# Edits to a minibinder against ferrous iron transport protein A

The target is ferrous iron transport protein A from Eubacteriales.

Target sequence: MLKLNECAIGGRYVVDSVQVDEGITRRLEALGVNEGTPVNILNKKGSGSVIIKVRGTRLALGKRLSDGITVREEHGV

Starting minibinder: QYELKASFDKEDGLFYVQYEEGIYVVFTKEQIEELRKAAKNGKPKYPFTPAEEIILELFGKGAEEFFRKLLELQ

Here is the predicted structure of the unmutated complex.
């Protein structure tokens, strides 16, 4: 299990859990960020933001959110 | 009706549109141009992502103007 901010740039993972405020969770789900969704790590910025791609959508998630989302490697079980 | 913050990052060449505190939807210039065309004509050229659909719906009739201003941030 990795936090989103621990992932390697260029890596491909699968969303395992979204442990943030319920309101934020619902907004992320509307954007396609759900348990089981493949995610690509595109970049990391000096602000602490992580830029990801999910279901064709590029998102930049701030430090607090990238710490509250866990992923697994694509071959995890 | 929404007052969204947006910016252009010169280092990656991408547009950042705030959807929520700590959540930005990130677009290429090409995506913004296609979104602007869709806002003007009412019909997308390709299947839009959920994020593209949400942003278009959020602005409604103001979407074309928003995207026009966004392209000026370069």
């Amino acid at each position: 299990m990795l936090k989103l901010n621990e992932c390697a740039i260029g890596g491909r993972y699968v969303v395992d859990s979204v442990q943030v405020d319920e309101g934020i969770t619902r907004r992320l789900e509307a954007l396609g960020v759900n348990e089981g969704t493949p995610v690509n790590i595109l970049n990391k910025k000096g602000s602490g933001s992580v830029i990801i791609k999910v279901r064709g959508t590029r998102l930049a998630l701030g430090k607090r959110l990238s710490d509250g989302i866990t992923v697994r490697e694509e071959h995890g079980v | 009706q929404y007052e969204l913050k947006a910016s252009f990052d010169k280092e990656d060449g991408l547009f950042y549109v705030q959807y929520e505190e700590g959540i930005y939807v990130v677009f290429t210039k090409e995506q913004i141009e296609e979104l602007r065309k869709a806002a003007k004509n009412g019909k997308p050229k390709y299947p839009f992502t959920p994020a593209e659909e949400i942003i278009l719906e959020l602005f409604g009739k103001g979407a074309e103007e928003f995207f026009r201003k966004l392209l000026e941030l370069q």

Every structure and outcome here is computed, and none comes from a measurement.

## The strand pairing and the binder's acidic residues

Judge the mutant with binder edits V26Y and A51S: does predicted binding drop?

Prediction: Yes, it drops. V26, on the binder's third strand, rests against target R58, L59 and A60. Tyrosine keeps the backbone hydrogen bond to R58 but loses L59, and binder Y16 lets go of target K45 and A60. In the second helix, S51 adds a hydrogen bond to target T57. The ring may be too bulky, though either edit could be responsible. The starting sequence remains the working design.

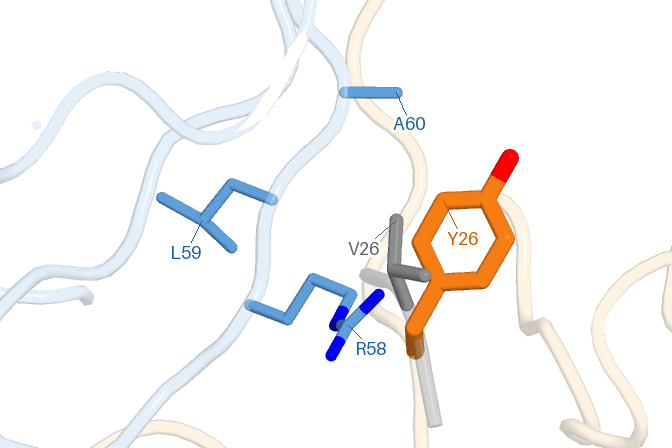
V26Y beside target R58, L59 and A60, with the old side chain gray, the new one orange and target residues blue. Here and below, any dashes link polar atoms that lie close in one sampled model; some don't hold up in repeat predictions, and the text doesn't count them.

Is binding expected to be better after D12F and E20M, or not?

Prediction: Not better; about the same. Two salt bridges disappear, from loop residue D12 to target K45 and from second-strand E20 to target R27. M20 still lies against target I24 and R27, and binder Y19 gains a hydrogen bond to R27, which may compensate. Neither edit is kept.

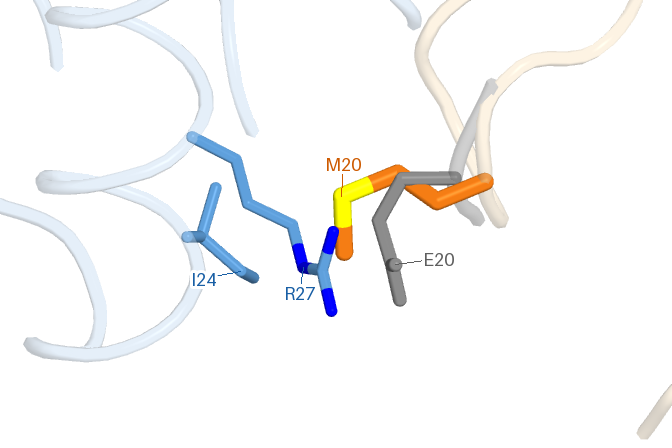
E20M with target I24 and R27.

How does N41T affect the computed favourability of binding?

Prediction: It is essentially unaffected. Neither side chain at this first-helix position makes lasting contact with the target. The working design keeps N41.

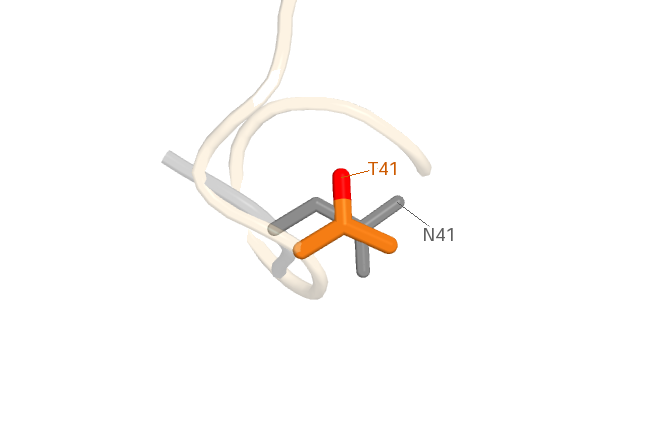
N41T, with no target residue near enough to draw.

## The second helix and its neighbours

What is the modelled effect of I54A on binding?

Prediction: Positive. I54, in the second helix, presses on target A30, whereas alanine only grazes A30 and L31. The smaller side chain may let the helices settle together more comfortably, although the contacts alone do not explain the gain. I54A enters the working design.

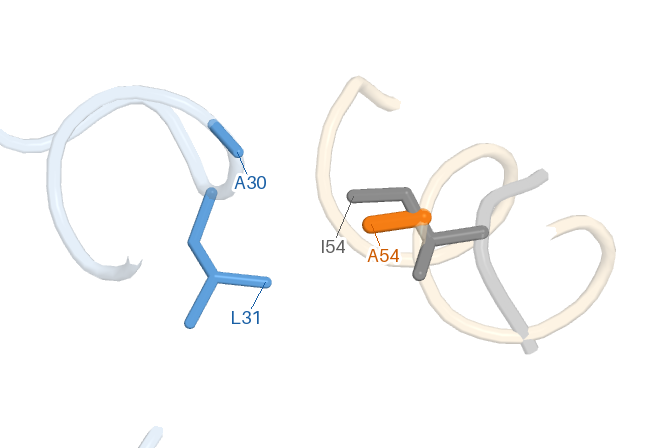
I54A with target A30 and L31.

Does predicted binding fall with T49Q?

Prediction: No, it holds roughly steady. T49, in the loop before the second helix, touches target G56 and hydrogen-bonds to T57. The longer glutamine lies against target R55 instead, while binder P50 picks up target G32. The exchange appears even, and T49 stays.

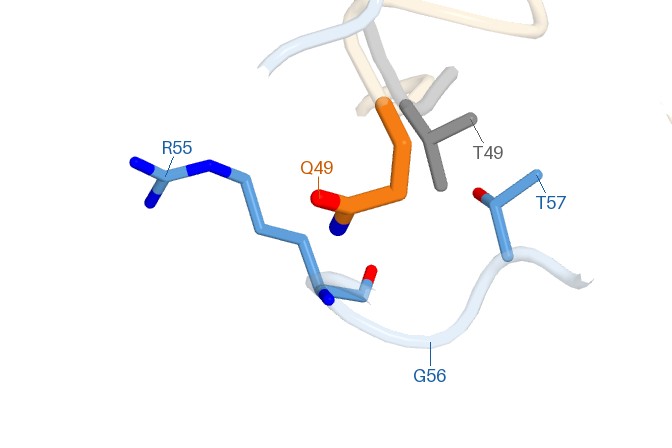
T49Q with target R55, G56 and T57.

Do Y16R and A51K improve modelled binding, or not?

Prediction: They do not. It is far worse. Second-strand Y16 touches target A60, while arginine brings a positive charge close to target K45. K51 leans on target L31 instead of T57, and binder T49 loses its hydrogen bond to T57. Binder Y19 and V25 also lose packing. Repulsion and crowding plausibly outweigh a new salt bridge from binder E11 to K45. Both edits are dropped.

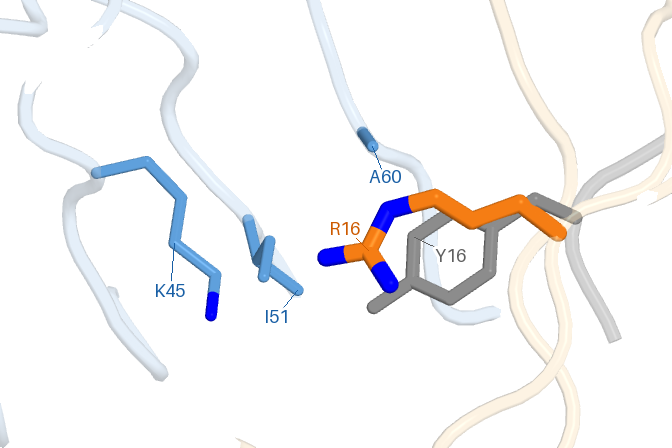
Y16R with target K45, I51 and A60.

## The second and third strands

How does the computed favourability of binding respond to Y24E and A38V?

Prediction: It goes down. Binder position 24, on the third strand, keeps its backbone hydrogen bond to target A60, and first-helix position 38 stays clear of the interface. The contacts offer no explanation, and neither edit is retained.

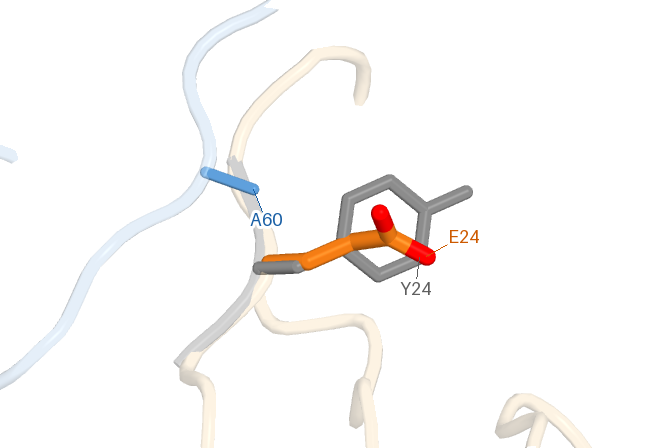
Y24E with target A60.

What is the predicted effect of I23Q on binding?

Prediction: Strongly negative. I23, on the third strand, nestles among target L28, L61 and L65. Glutamine hydrogen-bonds to the backbone of target G62 but keeps only L65 of those leucines, and binder E20 slips off target I24. A polar amide seems a poor substitute for hydrocarbon in this greasy patch. I23 stays.

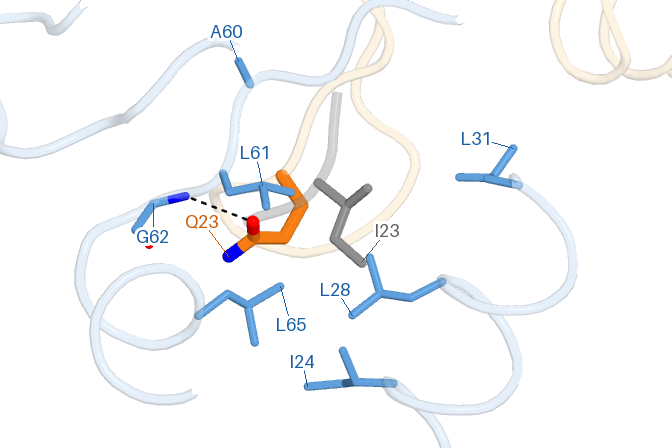
I23Q among target residues including L28, L61, G62 and L65.

Judge the Y19I and Y24L mutant: does modelled binding decline?

Prediction: Yes, it declines. Second-strand Y19 lies against target R27 and L31, with a hydrogen bond to R27 involving the backbone. Isoleucine keeps the packing but not that bond. Binder L24 preserves the backbone pairing with target A60. The missing bond may matter, but the two edits cannot be separated, and both are discarded.

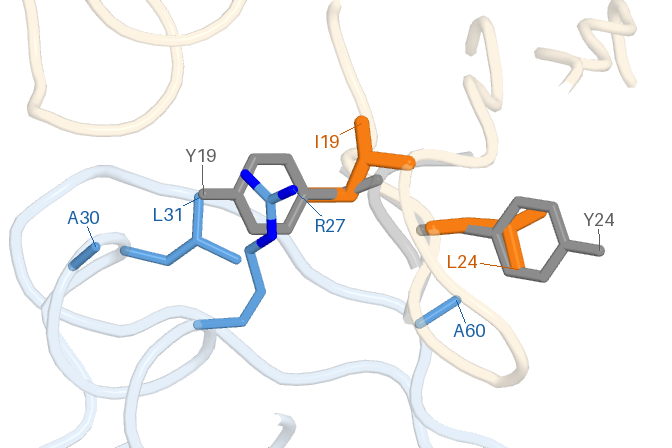
Y19I and Y24L with target R27, A30, L31 and A60.

Is predicted binding better after E20R and G22S, or not?

Prediction: No, it is worse. R20 replaces the salt bridge to target R27 with a like charge and loses contact with target I24. In the adjoining loop, S22 keeps the backbone hydrogen bond to target G62 and adds contact with L65. Since the mutant with neutral M20 holds steady, repulsion is a likelier cause than the missing bridge, though serine may contribute. The working design is unchanged.

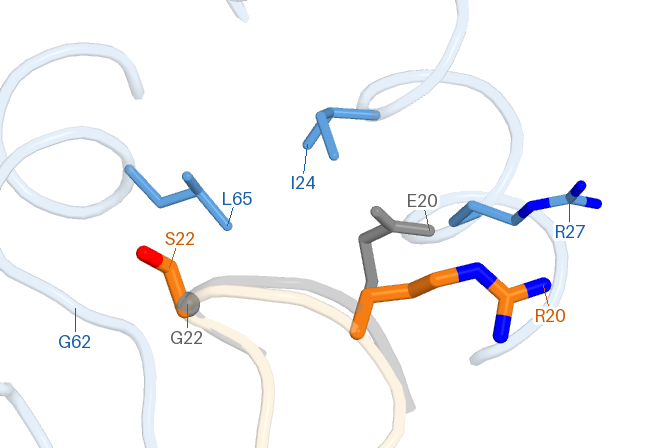
E20R and G22S with target I24, R27, G62 and L65.

How do E21P and V26I affect the expected favourability of binding?

Prediction: It hardly moves. Loop position 21 has no stable target contact either way. I26 keeps valine's contacts and extends to target I51, but binder D9 loses its salt bridge to target K45 and Y16 leaves target A60. Gains and losses may cancel, and neither edit is taken up here.

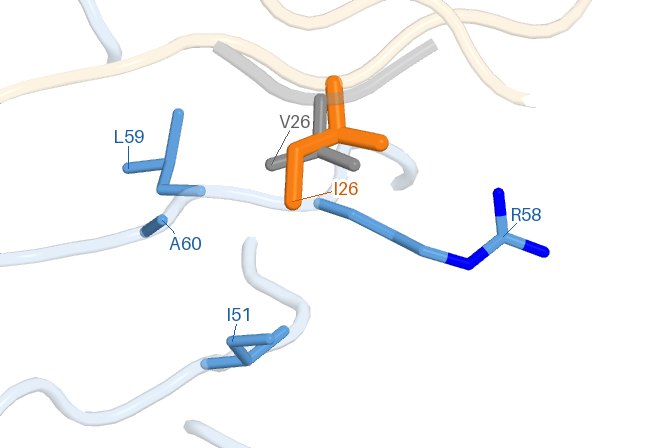
V26I with target I51, R58, L59 and A60.

## The binder's helices and central strands

What do I32A and L58M do to predicted binding?

Prediction: Help. Binder position 32, in the first helix, is away from the target. In the second helix, L58 merely brushes target R27, and methionine makes no lasting contact. Binder A51 gains packing against target L31, so a subtle shift of that helix may be involved, but neither edit can be credited alone. Both join the working design.

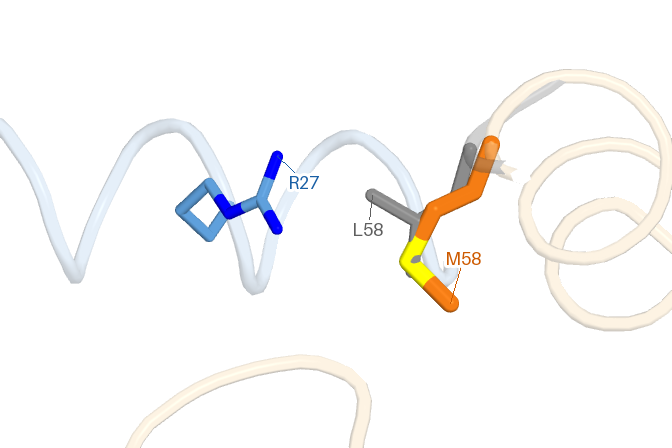
L58M with target R27.

Does computed binding drop with Y19L and Y24I?

Prediction: Yes, steeply. L19 still touches target L31 but loses both the packing and the hydrogen bond to R27. The binder's new I24 adds contact with target A60, yet Y16 loses A60 and V26 loses target L59. Losing hold of R27 may be much of the cost, though position 24 could share it. Both tyrosines stay.

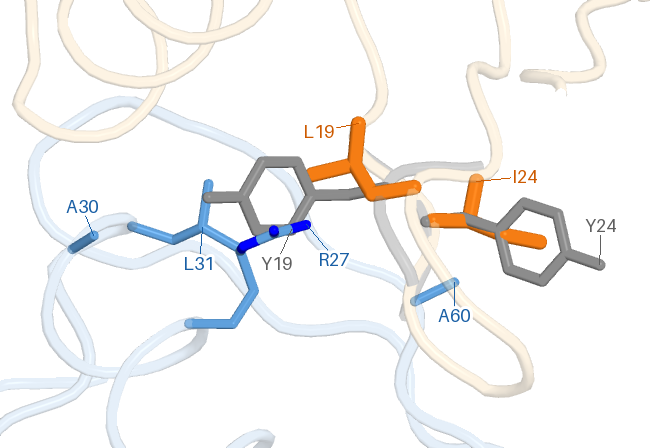
Y19L and Y24I with target R27, A30, L31 and A60.

Is modelled binding better after V26F, or not?

Prediction: No, it is worse. Phenylalanine keeps valine's contacts and reaches target I51, but binder Y16 loses target A60 and A51 loses target L31. As with tyrosine, a ring may be too large to fit without disturbing the rest of the interface. The edit is rejected.

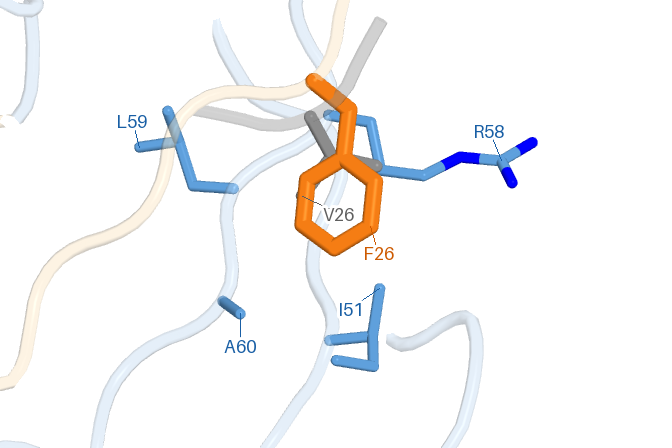
V26F with target I51, R58, L59 and A60.

What happens to the predicted favourability of binding with Y19G and A51S?

Prediction: It goes down sharply. Glycine gives up everything Y19 does at target R27 and L31. S51 hydrogen-bonds to target T57 but no longer packs on T57 or L31. Binder V25 and P50 also lose L31, and V25 loses target L59. Stripping the nonpolar cover from L31 probably costs more than a hydrogen bond repays. Neither edit is carried forward.

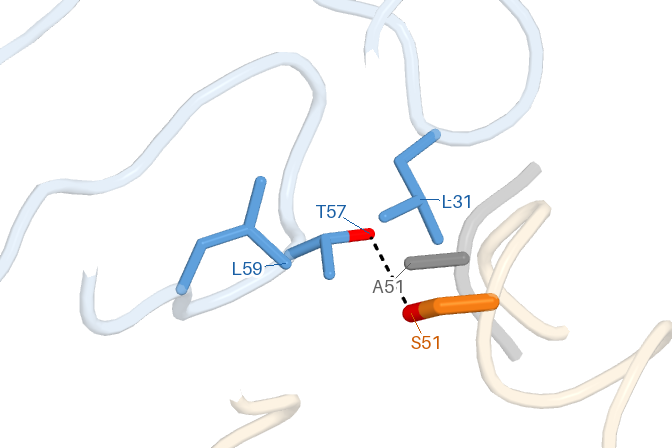
A51S with target L31, T57 and L59.

## Along the target's strands and charged residues

What is the expected effect of E20K and V26A on binding?

Prediction: Negative. K20 sets a positive charge beside target R27, replacing the salt bridge, and binder Y19 loses its hydrogen bond there. A26 keeps its hold on target R58 but no longer reaches L59 or A60. Repulsion and underfilling could both contribute, and both edits are set aside.

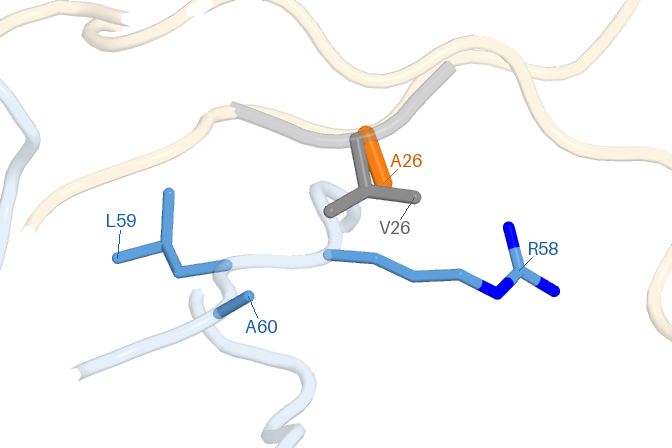
V26A with target R58, L59 and A60.

Judge V26N: does predicted binding weaken?

Prediction: Yes, it weakens. Asparagine retains the contacts with target R58 and adds a hydrogen bond to the backbone of A60, but gives up valine's packing on L59 and A60. With no second edit involved, this suggests that nonpolar packing is worth more here than the extra bond. The working design keeps valine.

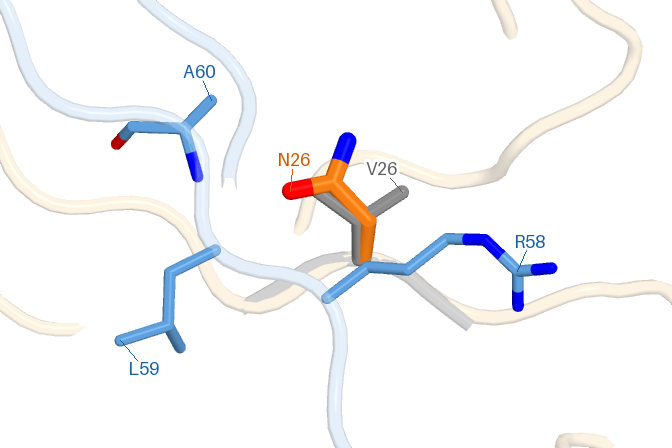
V26N with target R58, L59 and A60.

Does D9W make computed binding better, or not?

Prediction: Not better; much the same. First-strand D9 forms a salt bridge with target K45, while tryptophan finds no steady partner. Binder Y24 and T49 gain packing on target A60 and T57, respectively. The bridge appears dispensable, but the edit is not adopted.

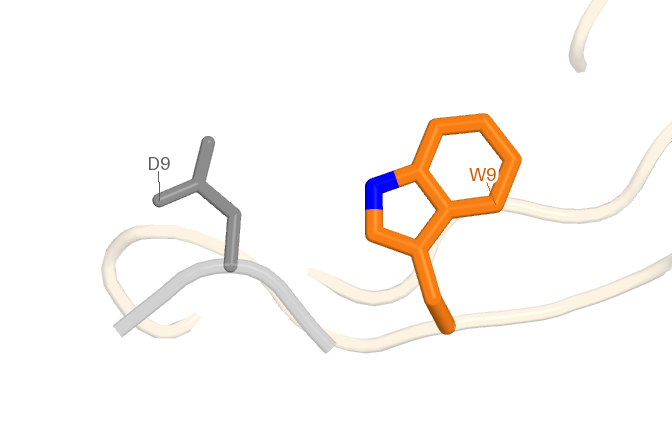
D9W, with the old binder laid onto the new pose and no target residue close enough to draw.

How is the modelled favourability of binding affected by V26I and F59Y?

Prediction: It goes up. I26 again reaches target I51 while keeping R58, L59 and A60, although binder Y16 leaves A60. Binder position 59, in the second helix, has no stable target contact before or after. Isoleucine may fill the site better, but it brings no gain alongside E21P in an earlier working design, so it cannot take sole credit. Both edits are kept.

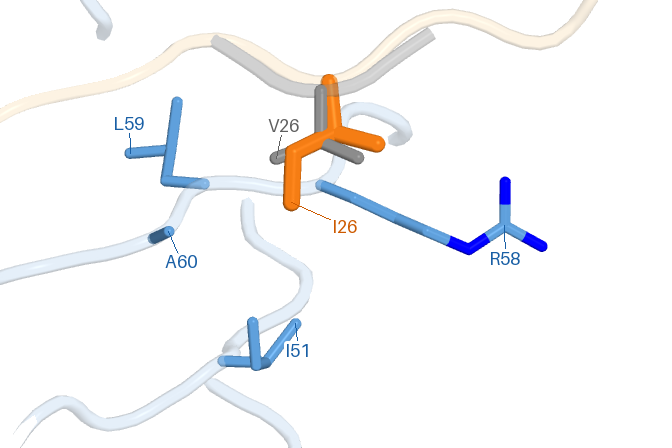
V26I beside target I51, R58, L59 and A60.

## What this target wants from a binder

The best design carries V26I, I32A, I54A, L58M and F59Y. It is predicted to bind far better than the starting design, with a confidently modelled interface.

Final sequence: QYELKASFDKEDGLFYVQYEEGIYVIFTKEQAEELRKAAKNGKPKYPFTPAEEAILEMYGKGAEEFFRKLLELQ

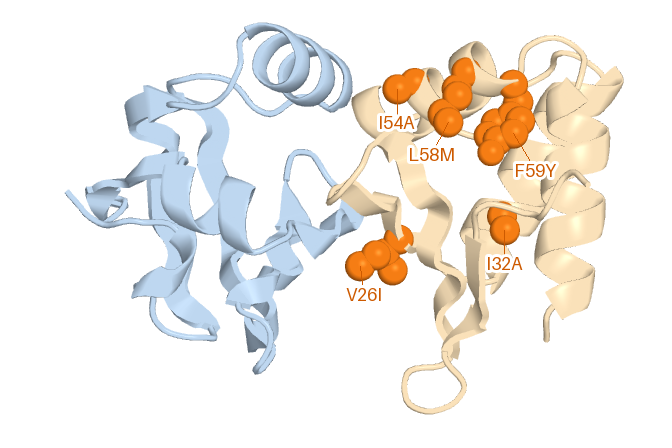
The final complex, with the target pale blue, the binder pale orange and side chains that differ from the start as orange spheres.

The predictions favor a binder strand paired with the target's, with backbone hydrogen bonds from binder positions 22, 24 and 26 to target G62, A60 and R58. Nonpolar side chains line this pairing: I23 among the target's leucines, V25 on target L31 and L59, and a medium, branched residue at 26, either valine or isoleucine. Glutamine at 23 fares very poorly, and mutants with aromatic, tiny or polar residues at 26 all lose ground.

Against the target's helix, the predictions favor Y19 across R27 and L31, an acidic or neutral residue at 20, and alanine at 51 and 54, with P50 helping to cover L31. The preferences at 19, 20 and 51, like that for tyrosine at 24, rest on paired edits and are less certain.

The salt bridges to target K45 appear optional, but positive charges beside target K45 or R27 are best avoided. So is trading nonpolar packing for a hydrogen bond in the core of the interface.